User: The target is the phosphocarrier protein HPr from Planctomycetota.

Target sequence: MAENSLTRVVTVNNSQGLHARPAHALVNLTSQYDCDIEIIRDGEAVDGKSILAILTLGAEQGIQLTLRATGRDADDALEALEEQFAKGFGENGDEAQEQESQTSG

Starting minibinder: MSAFKEIYEVYKKEPKEDQKIFDKMFAEMLIEYDLSDSDFEILAERLKQSDNPLKVLFAFIEEIKKRNQ

Co-folded model of the target and the binder:
């Protein structure tokens, strides 16, 4: 069976890299999708649904990763992951913003 | 080689069902406790010498819990 895989390139925006907190959030997200997900750094692919595998990447801030997804939910998964990588997985860092309840009337 | 890669190499040899349990326990440990590099090195060494990685991880987490009480 030939399966089409989809890819997206993302950048790690977390100031401390893909450490335990964002790695945990990443796995919580990938586990929701019905597809195979791989995270590739410098040609080395790891299982995007294993927190241990993700931590072995040692991905620091600024590192580019290729996300590869195959299966029914692949496009939705990549879209969600791309958004979360851009937001640093909600971590209070360079990209995370705390919303003031009143910034304008 | 980082301790995470050593732990991962032991983990990869386990059945998928055990891998899922291991990942969950490991993730919860990382979130709950501040572990040092030497803690991970100790865990990696124990895992390399055992036939039962889940049991080793469980015991290790119990030690960390007692240390933080």
């Amino acid at each position: 069976m030939a399966e089409n895989s989809l890819t997206r390139v993302v950048t790690v925006n977390n100031s401390q890299g893909l450490h335990a907190r964002p790695a945990h959030a990443l796995v919580n997200l990938t586990s929701q999708y019905d597809c195979d997900i791989e995270i590739i750094r410098d040609g080395e692919a790891v299982d995007g649904k294993s927190i241990l595998a993700i931590l072995t990447l040692g991905a620091e801030q600024g590192i580019q990763l290729t996300l590869r997804a195959t299966g029914r939910d692949a496009d939705d998964a990549l879209e969600a992951l791309e958004e979360q990588f851009a937001k640093g997985f909600g971590e209070n860092g360079d990209e995370a913003q705390e919303q003031e309840s009143q910034t304008s009337g | 080689m980082s301790a995470f890669k050593e732990i991962y190499e032991v983990y990869k040899k386990e059945p998928k069902e055990d891998q899922k349990i291991f990942d969950k326990m490991f993730a919860e440990m990382l979130i709950e406790y501040d572990l040092s590099d030497s803690d991970f090195e100790i865990l990696a060494e124990r895992l390399k010498q055992s036939d039962n990685p889940l049991k080793v991880l469980f015991a290790f987490i119990e030690e960390i819990k007692k240390r933080n009480q």

All structures and binding outcomes here are predictions from modeled complexes, not measurements.

The first trial changes the binder by p.Phe4Thr/p.Lys5Leu/p.Ile7Gly. What happens?

Model: A large predicted loss, so the starting design remains the running best. In its first helix, Phe4 rests against the target's Leu55 and Thr56, Lys5 against Thr56, and Ile7 against Leu52. The variant cannot be placed reliably on the target. Threonine and glycine remove much nonpolar surface, and glycine may loosen the helix, but the three changes cannot be judged separately.

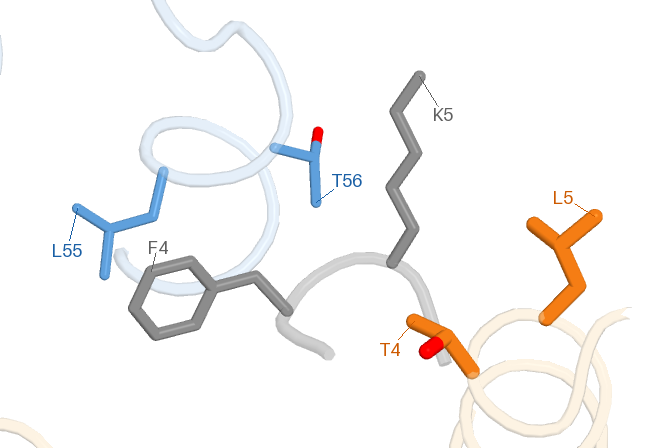
p.Phe4Thr/p.Lys5Leu, overlaid on the earlier design's pose, near target Leu55 and Thr56, with old side chains gray, new ones orange and target residues blue. In every panel, a dashed line is a polar contact in that particular model; the text goes by what most predictions agree on, which may be fewer bonds.

User: What about p.Phe4Tyr/p.Phe26Leu/p.Phe40Leu?

Model: These bring a large predicted gain and become part of the running best. The binder's Tyr4 keeps the ring's contacts with target Leu55 and Thr56 and also reaches Leu52. Leu26, in the second helix, touches target Leu52 as phenylalanine did, while position 40, in the third, stays off the interface. Fuller coverage of Leu52 may help, though no change is isolated.

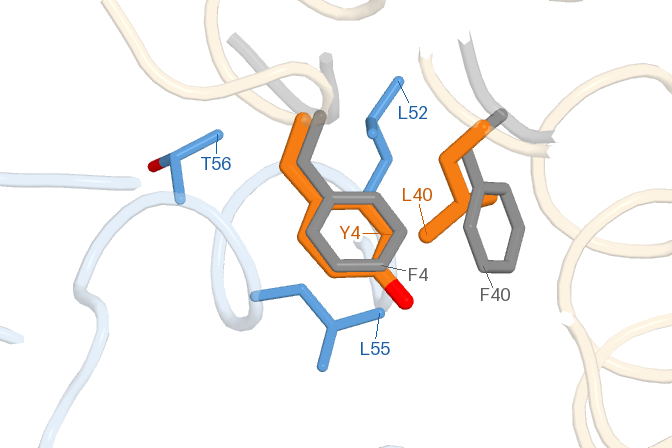
p.Phe4Tyr/p.Phe40Leu, with target Leu52, Leu55 and Thr56.

User: How does p.Tyr11Met fare?

Model: It gives a predicted gain and is carried forward. Tyr11, in the binder's first helix, hydrogen-bonds to target Ser50 and leans on Leu52. Methionine keeps only the Leu52 contact. The hydrogen bond thus appears dispensable, and a flexible nonpolar chain may fit the leucine better.

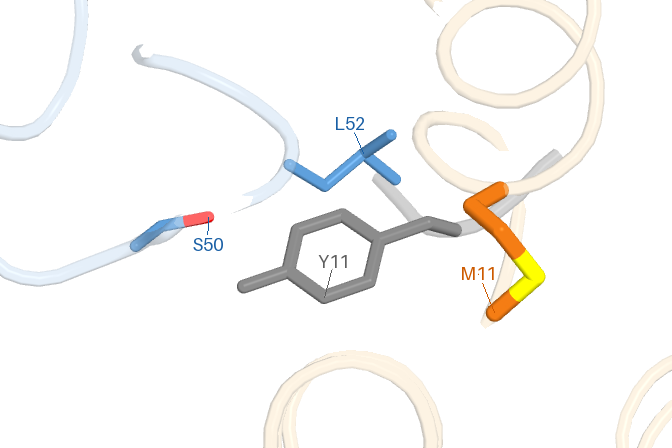
p.Tyr11Met beside target Ser50 and Leu52.

User: And p.Ile7Leu/p.Asp23Asn/p.Ile31Lys?

Model: The predicted loss is large, and the set is dropped. The binder's Ile7 touches target Leu52, and Ile31 touches His24. Asp23, in the second helix, hydrogen-bonds to target Ser50 and the backbone of Ile51 and Leu52. The variant has no dependable binding position. A carboxylate suits backbone NH groups at the start of a helix, so neutral asparagine is a suspect, though the other changes may contribute.

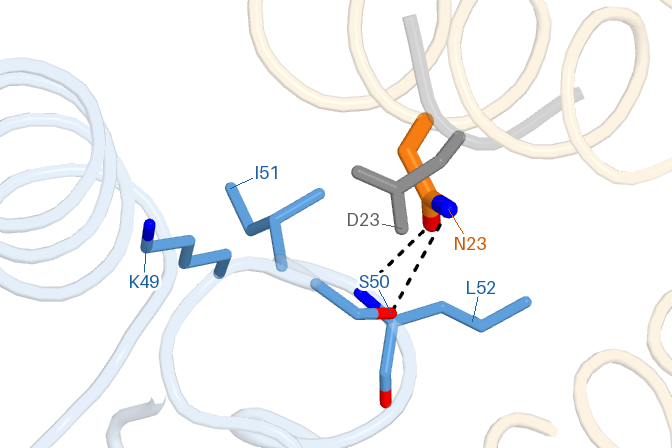
p.Asp23Asn, with target Lys49, Ser50, Ile51 and Leu52.

User: What does p.Asp37Glu do?

Model: Predicted binding is essentially unchanged, and the running best stands. Position 37 is in the binder's third helix, where neither acidic side chain makes lasting contact with the target.

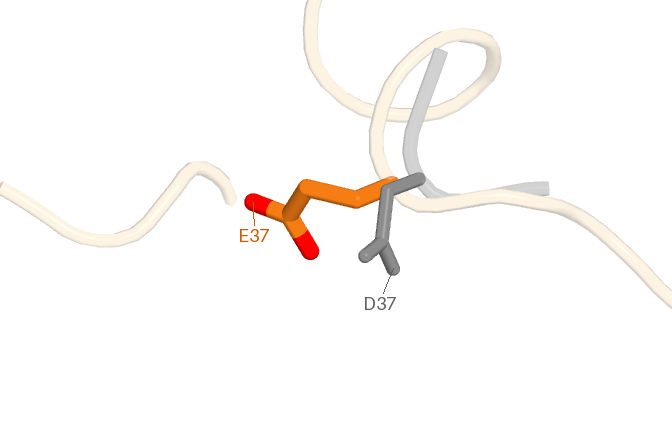
p.Asp37Glu, with no target residue close enough to show.

User: What comes of p.Tyr4Asn/p.Tyr8His/p.Asp23Ala?

Model: They are set aside after a large predicted loss. In the running best, Tyr4 covers target Leu52, Leu55 and Thr56, and Tyr8, a helical turn away, covers Leu52, Ala53 and Thr56. Both become smaller and more polar, while alanine cannot make Asp23's side-chain hydrogen bonds. The binder's placement turns uncertain, plausibly because packing and polar anchoring weaken together.

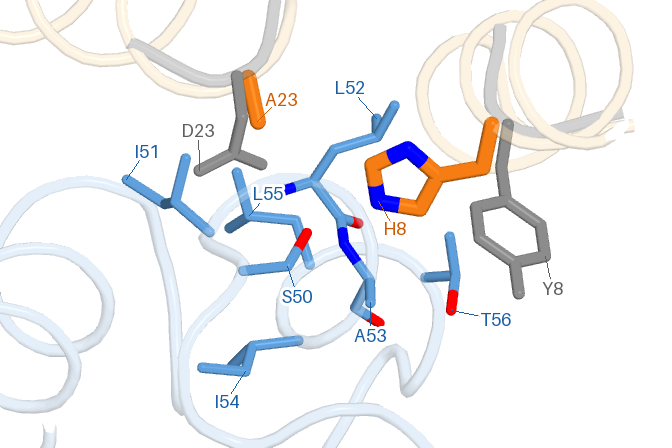
p.Tyr8His/p.Asp23Ala, overlaid on the earlier design's pose, with target Ser50 through Thr56.

User: And p.Tyr4Glu/p.Tyr8Arg/p.Asp23Ala?

Model: Here too the predicted loss is large, so nothing is kept. Charged side chains replace the binder's tyrosines over the mostly nonpolar patch around target Leu52, and the carboxylate at binder position 23 is again gone. No convincing complex emerges. Burying charge is costly, but the alanine could also be responsible.

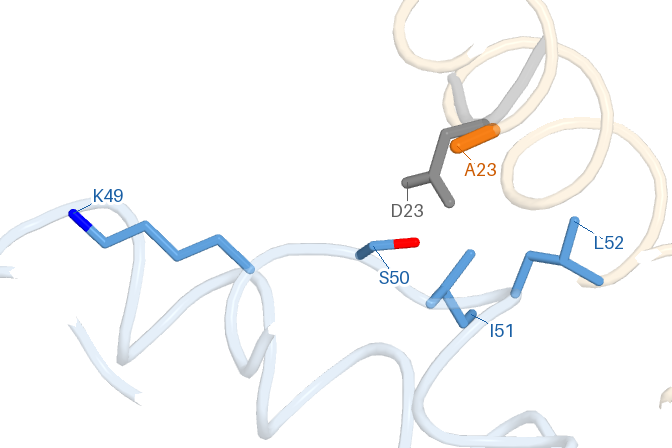
p.Asp23Ala, overlaid on the earlier design's pose, with target Lys49 through Leu52.

User: How does p.Leu30Phe turn out?

Model: On its own it causes a large predicted loss, and leucine stays. Leu30, in the binder's second helix, sits against target Ala20. Phenylalanine also reaches Ile51 and Leu55, but the binder's Tyr4 loses touch with target Thr56. The bulkier ring may shift the binder and spoil its fit elsewhere.

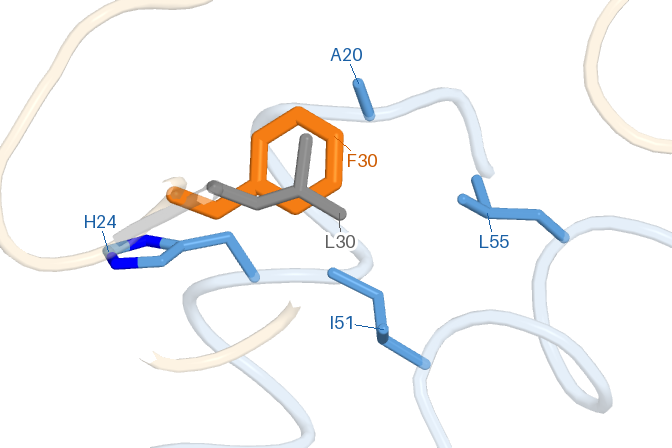
p.Leu30Phe, with the old binder overlaid on the new pose, near target Ala20, His24, Ile51 and Leu55.

User: What about p.Leu30Asp?

Model: Aspartate is also rejected, with a large predicted loss. It still touches target Ala20, whose methyl group offers a charge no partner. The binder's Asp23 gains contact with target Leu52, and Ile31 with Ala20. However, Asp23 loses its packing against Ser50 and its hydrogen bond to the Ile51 backbone, and Tyr4 leaves Thr56. Position 30 seems sensitive to both size and polarity.

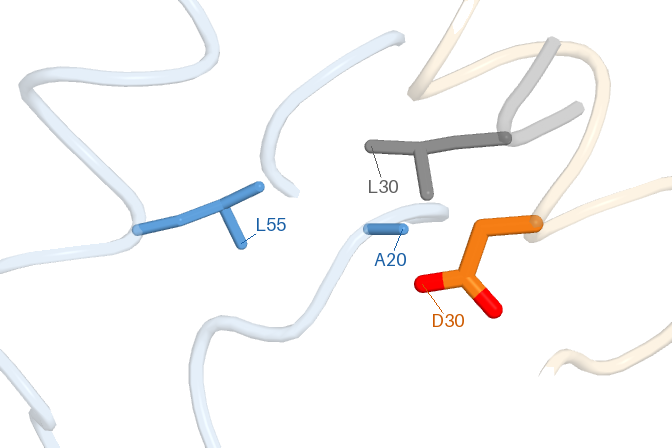
p.Leu30Asp, with target Ala20 and Leu55.

User: What happens with p.Tyr8Leu/p.Phe22Val/p.Ile31Gln?

Model: The running best holds, as this variant shows a large predicted loss. The binder's Leu8 keeps target Leu52 but gives up Ala53 and Thr56. Phe22, in the second helix, touches Leu52, whereas valine falls short, and Met11 loses that contact too. Gln31 adds a hydrogen bond to target His24, which apparently cannot make up for the thinner packing.

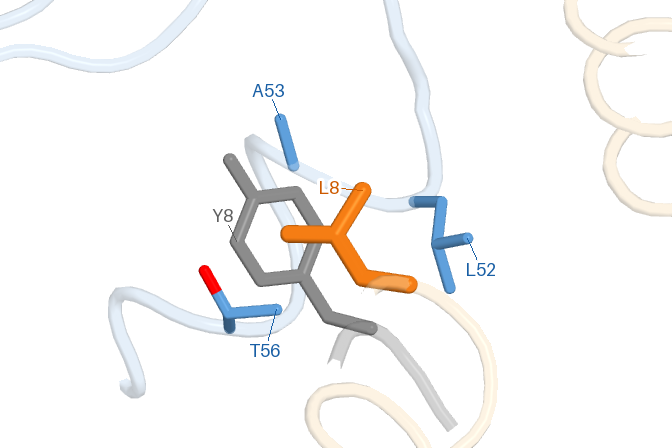
p.Tyr8Leu, with target Leu52, Ala53 and Thr56.

User: And p.Ile31Val?

Model: There is no appreciable predicted difference, so isoleucine stays. Both branched side chains meet target His24 from the binder's second helix, which suggests the extra carbon matters little.

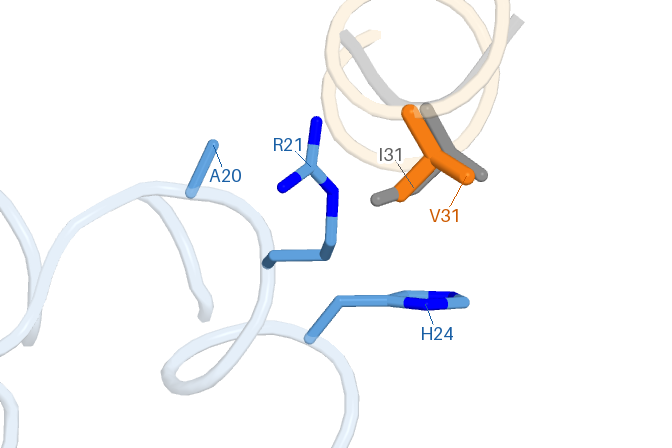
p.Ile31Val, with target Ala20, Arg21 and His24.

User: How do p.Tyr8Asn/p.Glu9Ala/p.Ile31Met fare?

Model: They come out about level in predicted binding and are not adopted. The binder's Asn8 retains target Leu52 and Thr56 but not Ala53. Position 9 stays off the interface, and Met31 reaches target Arg21 as well as His24. A ring at position 8 is therefore not essential in this combination, although the other changes might be masking a cost.

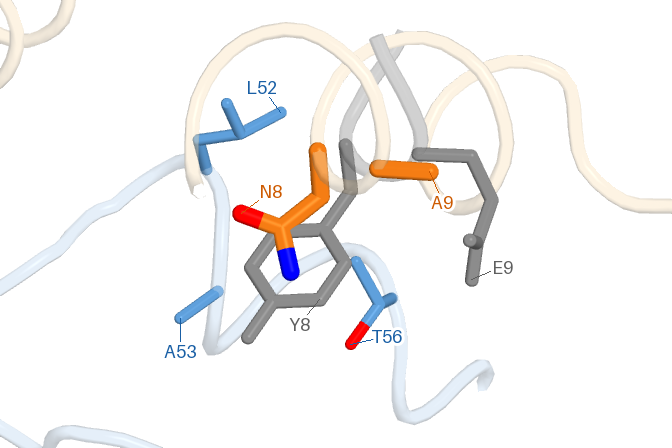
p.Tyr8Asn/p.Glu9Ala, with target Leu52, Ala53 and Thr56.

User: What about p.Met1Ser/p.Glu28Asp/p.Asp37Glu?

Model: A predicted gain makes this the running best. The positions lie at the binder's N-terminus and in its second and third helices. None holds a contact with the target before or after, so contacts do not explain the result. p.Asp37Glu alone is neutral, which points to the other changes or to the combination.

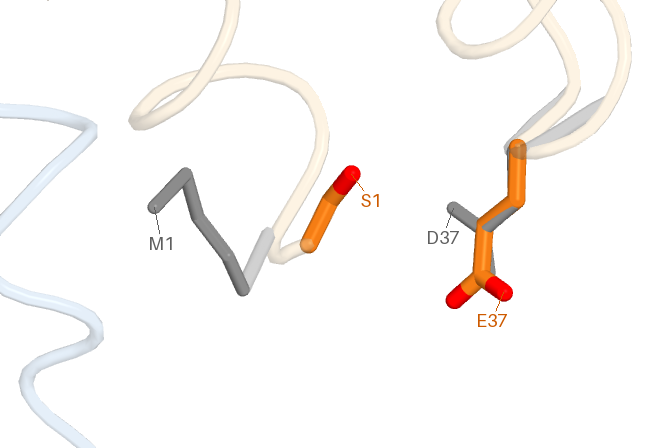
p.Met1Ser/p.Asp37Glu, with the old binder overlaid on the new pose and no target residue close enough to show.

User: What follows from p.Tyr4His/p.Tyr8Glu/p.Phe22Met?

Model: A large predicted loss follows, and the changes are discarded. All three original binder rings touch target Leu52, and the tyrosines also cover Thr56. With histidine, glutamate and methionine in their place, the binding arrangement is unresolved. The likely cause is a smaller, more polar surface facing the leucine.

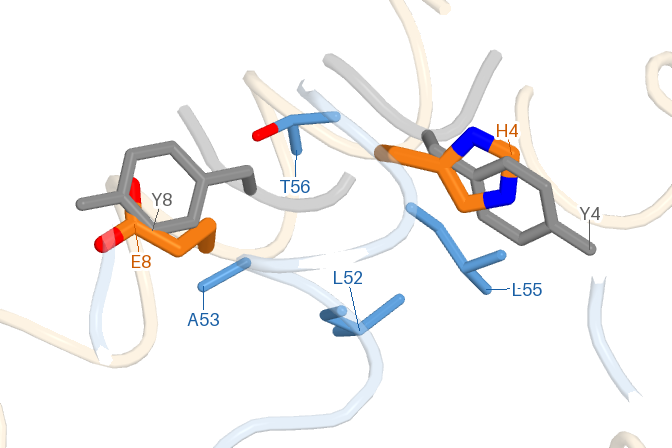
p.Tyr4His/p.Tyr8Glu, with target Leu52, Ala53, Leu55 and Thr56.

User: How about p.Ala27Trp?

Model: The result is a predicted loss, so alanine is retained. Ala27, in the binder's second helix, lies against target Ile51. Tryptophan keeps that contact and extends to His24, Val27 and Asn28 of the target, while the binder's Leu26 also picks up Ile51. The added contacts do not explain a loss, though so large a ring may be awkward where the helices come close.

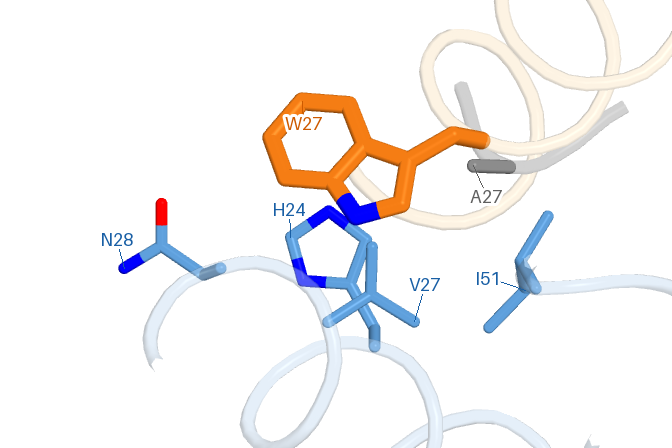
p.Ala27Trp, with target His24, Val27, Asn28 and Ile51.

User: What does p.Tyr4Gln do?

Model: This single change produces a large predicted loss and is not kept. The binder's Tyr4 spans target Leu52, Leu55 and Thr56, and with glutamine there is no trustworthy fit to the target. A flexible amide probably cannot replace a broad ring on this patch. That agrees with the losses in variants carrying threonine, asparagine, glutamate or histidine here.

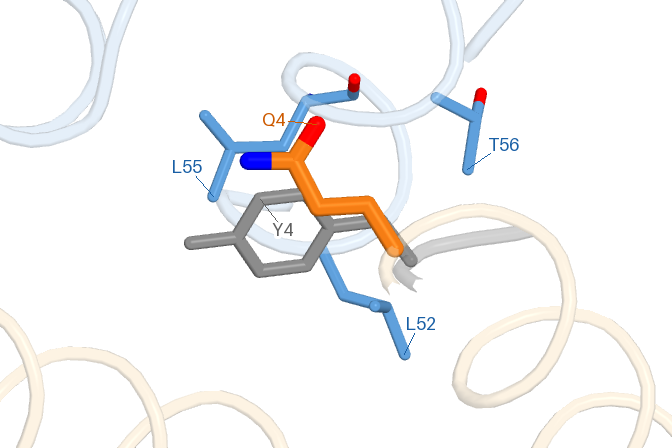
p.Tyr4Gln, overlaid on the earlier design's pose, with target Leu52, Leu55 and Thr56.

User: And p.Ile7Leu/p.Phe22Tyr/p.Leu30Ala?

Model: Together they give a large predicted loss, leaving the running best as it is. The binder's Leu7 still meets target Leu52, but Tyr22 loses phenylalanine's contact with it, and Ala30 only grazes target Ala20. A salt bridge appears between binder Lys5 and target Glu44, yet seems not to offset the missing nonpolar contact.

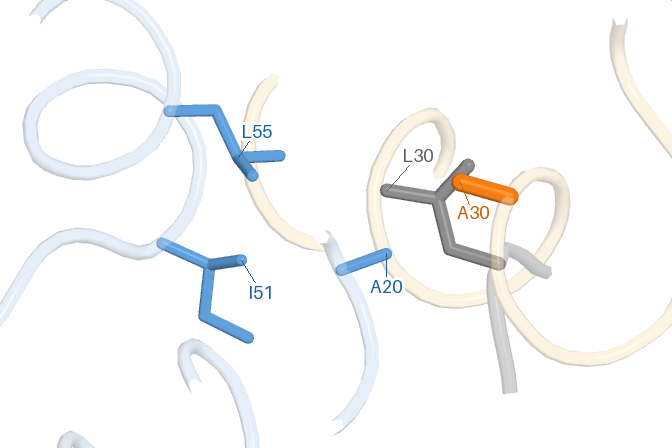
p.Leu30Ala, with target Ala20, Ile51 and Leu55.

User: How does p.Asp23Gln fare?

Model: Aspartate stays, because the predicted loss is large. The binder's Gln23 preserves the hydrogen bonds to target Ser50 and the backbone of Ile51 and Leu52, and even adds packing against Leu52. The contacts alone therefore do not account for it. Aspartate's charge and short reach may suit this helix end better, consistent with the losses in the asparagine and alanine variants.

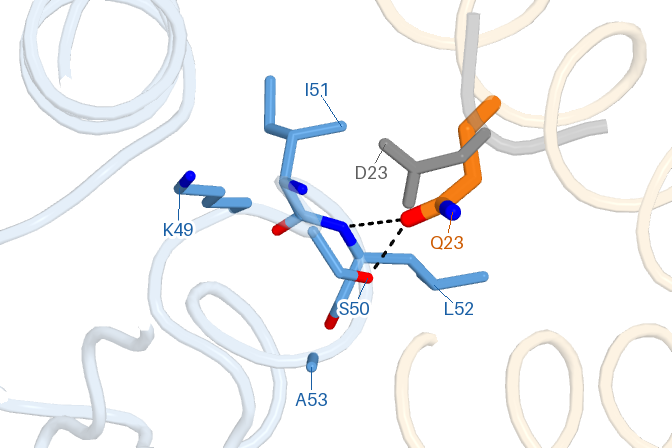
p.Asp23Gln, with target Lys49 through Ala53.

User: What about p.Tyr8Phe/p.Phe22Met/p.Leu30Phe?

Model: The set shows a large predicted loss and is left out. The binder's Phe8 keeps tyrosine's contacts with target Leu52, Ala53 and Thr56, but Met22 lets go of Leu52. Phe30 adds Leu55 to Ala20, and Tyr4 again loses Thr56. Since p.Leu30Phe alone gives a large predicted loss, this says little about phenylalanine at position 8.

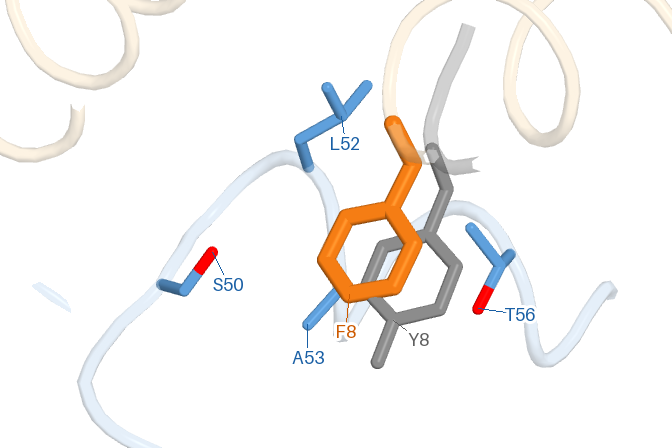
p.Tyr8Phe, with target Ser50, Leu52, Ala53 and Thr56.

User: Which design is best overall, and what does this target want from a binder?

Model: The best carries p.Met1Ser/p.Phe4Tyr/p.Tyr11Met/p.Phe26Leu/p.Glu28Asp/p.Asp37Glu/p.Phe40Leu. It shows a large predicted gain over the start, with a confidently modeled interface.

Final sequence: SSAYKEIYEVMKKEPKEDQKIFDKMLADMLIEYDLSESDLEILAERLKQSDNPLKVLFAFIEEIKKRNQ

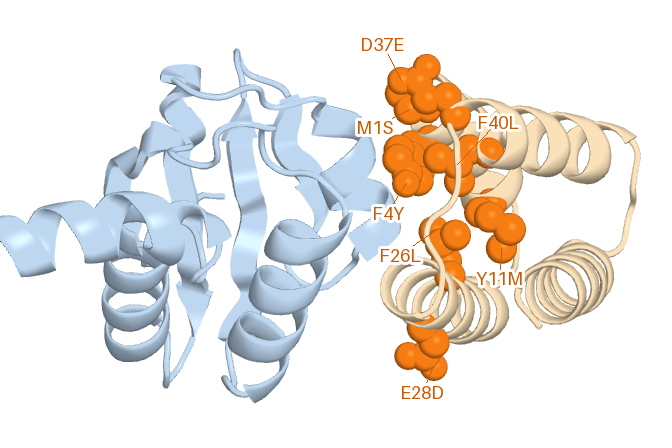
The whole final complex, with the target pale blue, the binder pale orange and side chains that differ from the start as orange spheres.

The predictions favor a largely nonpolar cradle around target Leu52, formed by the binder's Tyr4, Ile7, Tyr8, Met11, Phe22 and Leu26. Position 4 does best with a large aromatic ring that also covers target Leu55 and Thr56, and position 11 prefers methionine to tyrosine. Phenylalanine is the safest choice at 22, although its replacements appear only alongside other changes. Position 8 accepts asparagine in one combination.

Beside that cradle, the predictions favor aspartate at binder position 23, hydrogen-bonded to target Ser50 and the backbone of Ile51 and Leu52. They also favor a small residue at 27 against target Ile51 and a medium-sized nonpolar leucine at 30 against target Ala20. Position 31, by target Arg21 and His24, is more forgiving, with valine serving as well as isoleucine.

They disfavor small or polar replacements for the ring at 4, neutral substitutes for Asp23, bulk at 27 or 30, and negative charge at 30. Extra contacts or hydrogen bonds do not by themselves bring a predicted gain on this target.